# Fitting a nanobody to a RidA family protein

A surface of short hydrophobic side chains, exposed backbone and scattered charges sets a binder two tasks: covering the nonpolar patches, and replacing the hydrogen bonds that polar groups lose when water is displaced. Here that surface belongs to a RidA family protein from the SAR202 cluster bacterium AD-804-J14_MRT_500m. All structures and outcomes below are computed, not measured.

Target sequence: MPVERINPKGMADPTGIVHIVRDKNTAYISGQVGRKPDGTLAGMDIRTQTQQVFENLKLALAAVHAGFGDITKTTIYLTDRTDLEGFRDVRNQYLTGELPASTLAFVLGLADPDMKVEVEATVAIPG

Starting nanobody: QVQLQESGGGLVQAGGSLRLSCAAAGRTSDIDTMGWFRQAPGKEREFVGTMILSTGSTYYADSVKGRFIISRDNAKNTVYLQMNSLKPEDTAVYYCAATVIDRTTGRGKTYWGQGTQVTVSS

Predicted complex (target, then binder):
């Protein structure tokens, strides 16, 4: 089966990449940041940005007929150590079922200096 | 829990149009997405397009983008696939799919229709 490259219309336009690559039963979702569909940041605080990240992930999951419980791996980047609790509070509102393997690291920065969080996901697409 | 019934398939000449329907019955309020897949002889089932029912957002495989349009009725129990500018390579059995997210596990469960044959001839 051919590899499919998907940019759902409800997500911000990507530059130089696609939001989703589906290779058979596995989907790779590009790191999602706190950008709204129009490309602007949803807010300046960790909770607002994390909410938007998970709404973006929800849309990408729906595009491959999957839910949050189908995520096998997340990779999480934060830029500020004091944001860990706020990030986890919001994440736990979304990841309520079967949980993924996860990496969380603090980095010096993301593509835009105002970005506080980025989450990459790998998905086992349900049958 | 969810039963799907496709209709509208048939024989059409290249360049023509056809509209498929998929009626959902049962626990339709639980459906997260409805979409279309197709399977040509000797090939695996491939994605065509889908709609997220809560927002109406749609997206399509590159091979059909600009030619196929997914829509729904106001009751959200029926989705349609308008297929325009049909090509012989669009010949396949078309399946409707509806996905429900299990609230306990968060995993998707997809229900399938029986399929409807679309044949595009020159």
């Amino acid at each position: 089966m051919p590899v499919e490259r998907i940019n759902p219309k409800g997500m911000a336009d990507p530059t130089g990449i696609v939001h989703i690559v589906r290779d058979k039963n596995t989907a790779y979702i590009s790191g999602q940041v706190g950008r709204k569909p129009d490309g602007t940041l949803a807010g300046m605080d960790i909770r607002t940005q994390t909410q938007q990240v998970f709404e973006n992930l929800k849309l990408a999951l729906a595009a491959v007929h999957a839910g949050f419980g189908d995520i096998t791996k997340t990779t999480i980047y934060l830029t500020d150590r004091t944001d860990l609790e706020g990030f986890r509070d919001v994440r736990n509102q979304y990841l309520t079922g079967e949980l993924p393997a996860s990496t969380l690291a603090f980095v010096l920065g993301l593509a835009d200096p105002d970005m506080k969080v980025e989450v990459e996901a790998t998905v086992a697409i349900p049958g | 829990q969810v039963q799907l019934q496709e209709s509208g398939g048939g024989l059409v000449q290249a360049g023509g149009s056809l509209r498929l329907s998929c009626a959902a019955a049962g626990r339709t309020s639980d459906i997260d997405t409805m979409g279309w897949f197709r399977q040509a002889p000797g090939k695996e089932r491939e994605f065509v397009g889908t709609m997220i029912l809560s927002t109406g957002s749609t997206y399509y495989a590159d091979s059909v983008k600009g030619r196929f349009i997914i829509s729904r009725d106001n009751a959200k129990n029926t989705v349609y696939l308008q297929m325009n500018s049909l090509k012989p390579e669009d010949t396949a059995v078309y399946y409707c799919a509806a996905t429900v997210i299990d609230r306990t596990t968060g995993r998707g469960k997809t229900y399938w229709g029986q399929g409807t044959q679309v044949t595009v001839s020159s």

Residues are numbered sequentially along each chain, not by an antibody scheme. In the starting model, binder T33, T50 and T99 surround target H65. CDR2 lies against target I6, L59, A62 and A63, while CDR3 follows target G67 through D70 and reaches E98.

## T105->R / G108->Y

In CDR3, T105 rests against target E98 and pairs with its backbone, while the backbone of G108 hydrogen-bonds to target D70. The variant scores far below the starting nanobody, which remains the working design.

No reliable bound arrangement emerges. Either larger side chain could crowd the loop, and this pair cannot separate their effects.

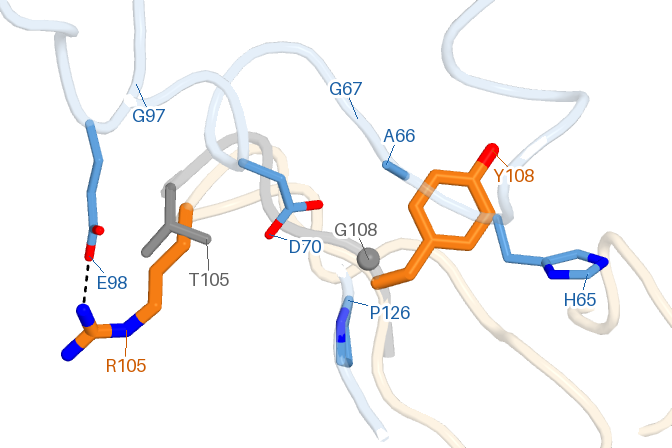
G108->Y and T105->R near target D70, E98 and P126, with old side chains in gray, new ones in orange and target residues in blue. The close-ups each come from a single predicted structure, whose polar contacts are dashed; the description keeps to bonds found in a majority of the models.

## Y59->S / T99->G

Y59 in CDR2 covers target I6 and A63 and hydrogen-bonds to the A63 backbone. T99 in CDR3 touches and hydrogen-bonds to target H65. Predicted affinity decreases, and neither mutation is kept.

S59 contacts only target P8, and G99 hardly reaches H65. New contacts elsewhere, including a backbone hydrogen bond between binder T58 and target K9, apparently cannot offset the trimmed side chains.

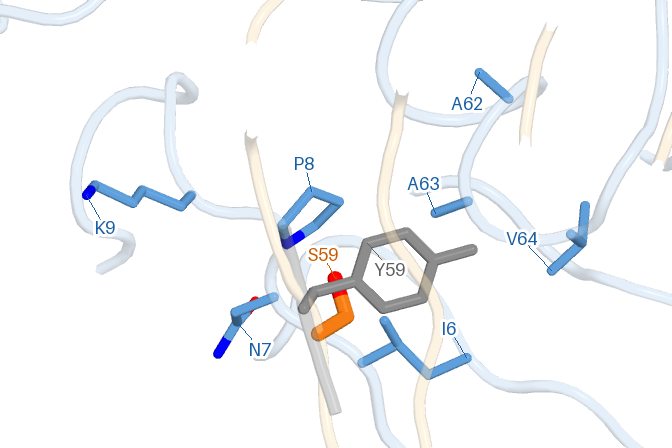
Y59->S beside target I6, P8, K9 and A63.

## T104->I

T104 in CDR3 only grazes target T96 and G97. Predicted binding is essentially unchanged, so threonine stays.

Isoleucine makes the same marginal contact, probably leaving its added hydrophobic surface with little to bury against.

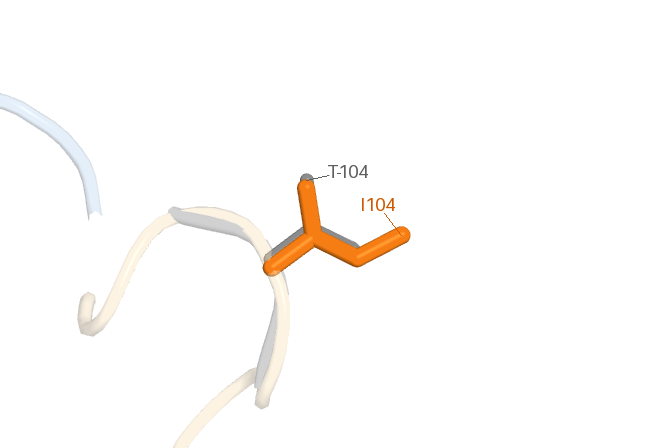
T104->I, with no target residue close enough to be drawn.

## G106->Q

G106 in CDR3 forms backbone-to-backbone hydrogen bonds with target F68 and G69. The mutation is predicted to boost binding and enters the working design.

Glutamine preserves those bonds and settles against target F68, T96 and G97. It also hydrogen-bonds to the backbones of Y94, T96 and G97 and to the T96 side chain. An amide both donates and accepts hydrogen bonds, which likely suits this stretch of exposed backbone.

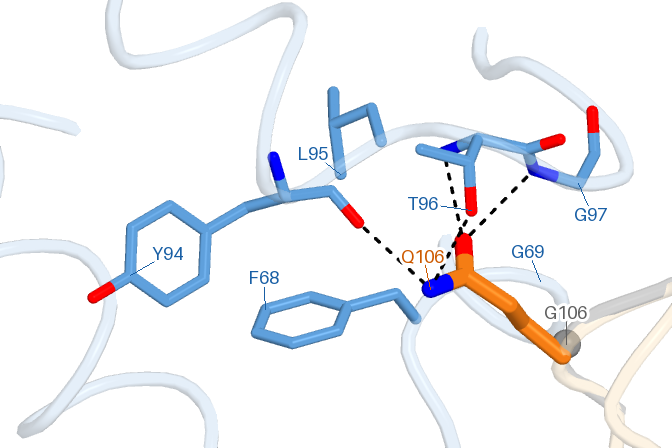
G106->Q among target F68, G69, Y94, T96 and G97.

## T33->P

T33 in CDR1 touches target A62 and hydrogen-bonds to target H65. Predicted affinity is higher with proline, which is carried forward.

The hydrogen bond disappears, but the ring lies against both A62 and H65. Closer nonpolar contact, perhaps helped by a stiffer backbone, seems to outweigh the lost hydroxyl.

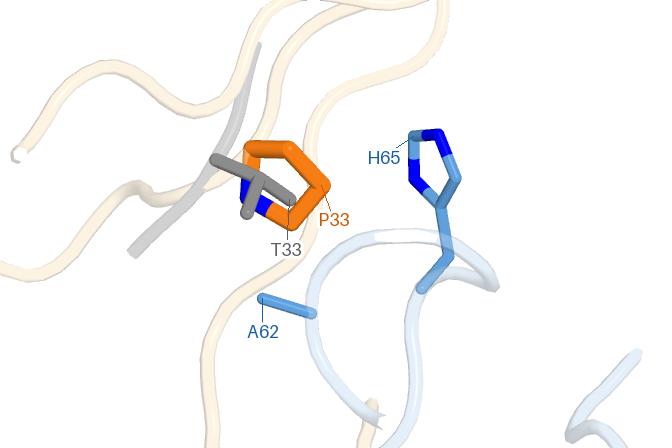
T33->P next to target A62 and H65.

## G108->K

Binder G108 engages target D70 through its backbone. With lysine, predicted binding is far weaker, and glycine stays.

The model finds no dependable pose. Although a positive charge near an aspartate looks attractive, a long side chain may not fit where the loop runs so close to the target.

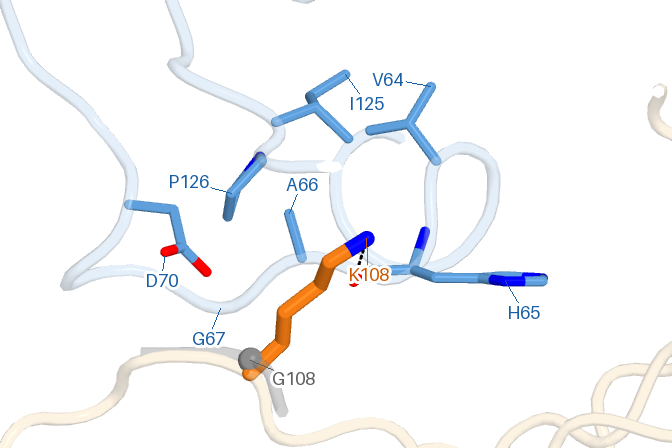
G108->K near target A66, D70 and P126.

## Y59->N / T104->L

Binder Y59 now lies across target I6, P8 and A63, while binder T104 skims target T96 and G97. Predicted affinity decreases sharply, and the pair is dropped.

There is no trustworthy pose to inspect. Since the similar isoleucine is neutral at 104, suspicion falls on placing a small polar asparagine over a hydrophobic patch.

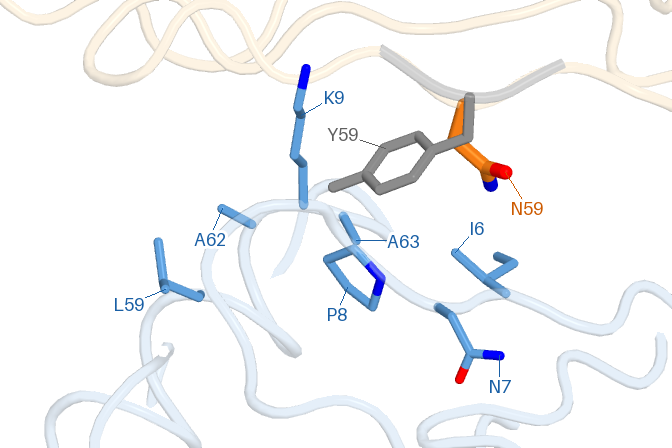
Y59->N, laid onto the earlier design's pose, near target I6, P8 and A63.

## T105->S

Binder T105 leans on target E98, and their backbones share a hydrogen bond. The variant scores about level with the working design and is not adopted.

Serine keeps both interactions, suggesting that threonine's methyl group contributes little.

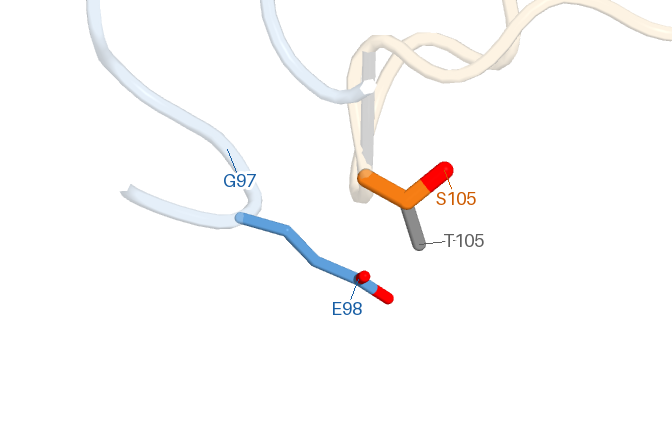
T105->S beside target G97 and E98.

## I101->L

I101 in CDR3 sits against target G67. Predicted affinity holds steady, and isoleucine remains.

Leucine covers the same glycine, so this contact appears indifferent to where the side chain branches.

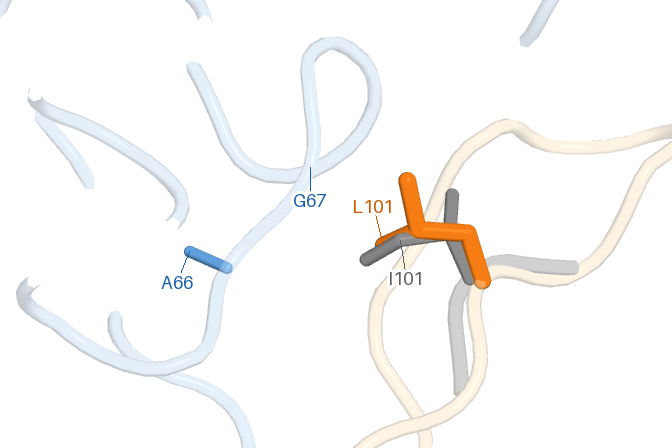
I101->L beside target A66 and G67.

## G108->F

This mutation adds an aromatic ring at binder G108, whose backbone bonds to target D70. The variant scores far below the working design and is set aside.

Its placement on the target is uncertain. Phenylalanine and lysine differ in chemistry yet fare alike, which points to bulk and may also explain the earlier tyrosine variant.

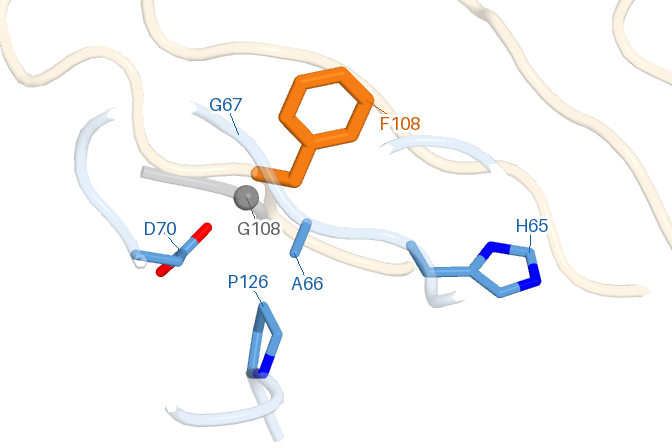
G108->F near target A66, G67, D70 and P126.

## Y59->I / T104->R

Binder Y59 spans target I6, P8 and A63, and binder T104 is at the edge of contact with target T96 and G97. Predicted affinity increases, and both mutations join the working design.

I59 presses against I6 and A63, binder T50 gains packing with target H65, and R104 remains peripheral. A compact hydrophobic residue at 59 may seat CDR2 better, although a longer-range effect of arginine's charge cannot be excluded.

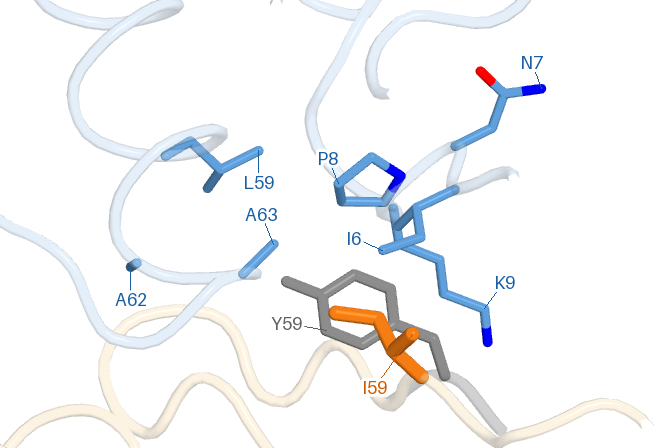
Y59->I facing target I6, P8 and A63.

## T50->Q / T105->H

T50 in CDR2 touches and hydrogen-bonds to target H65, while binder T105 pairs with the backbone of target E98. Together the mutations are predicted to diminish binding greatly, and both are discarded.

The nanobody adopts a different pose, with Q50 hydrogen-bonding to target T48 and Q51 and H105 lacking a consistent partner. Glutamine may be too long for the space beside H65, though the mutation at 105 could also be responsible.

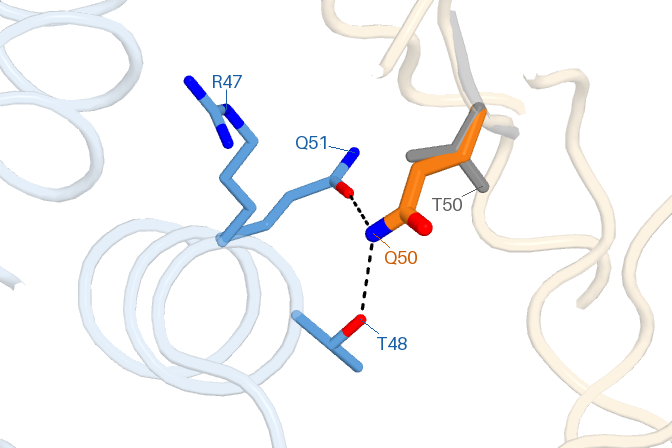
T50->Q, with the two binders superimposed, near target R47, T48 and Q51.

## S57->D / G108->A

S57 in CDR2 contacts target K9 and hydrogen-bonds to its backbone, and binder G108 has its backbone bond to target D70. Predicted binding is stronger, so the working design takes both mutations.

D57 stays against K9, where its negative charge may help, and bonds to the backbone of target G10. A108 retains the D70 bond and adds contact with target A66 and P126. A methyl group apparently fits where larger groups do not, but neither mutation can be credited alone.

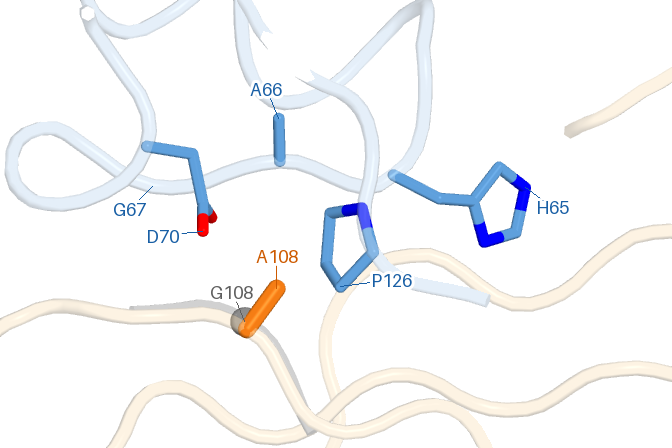
G108->A near target A66, D70 and P126.

## I101->R

In the working design, I101 only brushes target A66 and G67. Predicted affinity is about the same with arginine, so isoleucine stays.

R101 contacts G67 and hydrogen-bonds to the A66 backbone. The cost of ordering and partly desolvating a long charged side chain may cancel that gain.

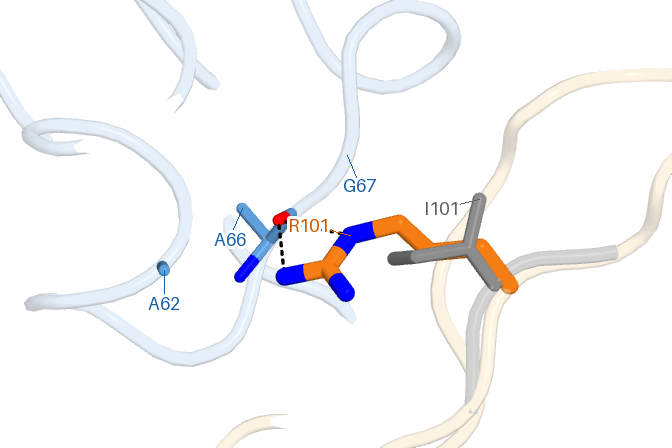
I101->R near target A62, A66 and G67.

## G35->E / Q106->E

G35 in CDR1 scarcely reaches target H65, while binder Q106 hydrogen-bonds to target F68, G69, Y94, T96 and G97. Predicted affinity is much lower, and neither glutamate is kept.

E35 bonds to H65, but binder T50 loses its hold on that histidine and binder F47 leaves target E4. E106 retains most contacts but loses the bond to the Y94 backbone, plausibly because a carboxylate cannot donate one. Burying either new charge could be costly.

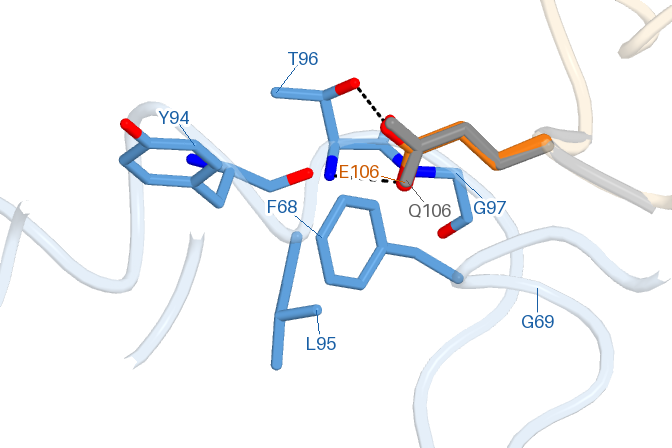
Q106->E among target F68, Y94, T96 and G97.

## The resulting design

The best design carries T33->P / S57->D / Y59->I / T104->R / G106->Q / G108->A. It scores far above the starting nanobody, and its interface is predicted with confidence.

Final sequence: QVQLQESGGGLVQAGGSLRLSCAAAGRTSDIDPMGWFRQAPGKEREFVGTMILSTGDTIYADSVKGRFIISRDNAKNTVYLQMNSLKPEDTAVYYCAATVIDRRTQRAKTYWGQGTQVTVSS

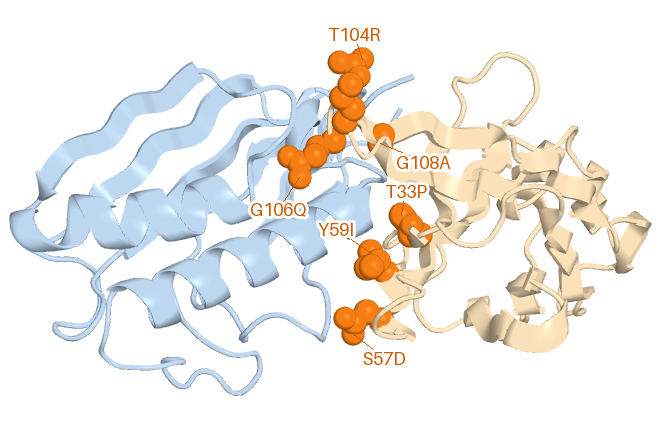
The whole final complex, with the target in pale blue, the binder in pale orange and side chains that differ from the start as orange spheres.

## What this target wants from a binder

The predictions favor compact, uncharged residues around target H65: binder P33, T50 and T99, supported by framework F37. Next to them, hydrophobic I52 and I59 cover target I6, P8, L59, A62 and A63. Acidic residues suit the rim, where binder D57 meets target K9 and binder E44 forms a salt bridge with target K24.

In CDR3, they favor preserving the backbone hydrogen bonds of positions 105, 106 and 108. That goes with threonine or serine at 105, glutamine at 106, and alanine or glycine at 108, while R107 forms salt bridges with target D70 and E98. Binder positions 101 and 104 appear tolerant.

The clearest thing to avoid is bulk at 108. Evidence from paired mutations also argues, less firmly, against small polar residues at 59, glycine at 99, larger side chains at 50 or 105, and glutamate at 35 or 106.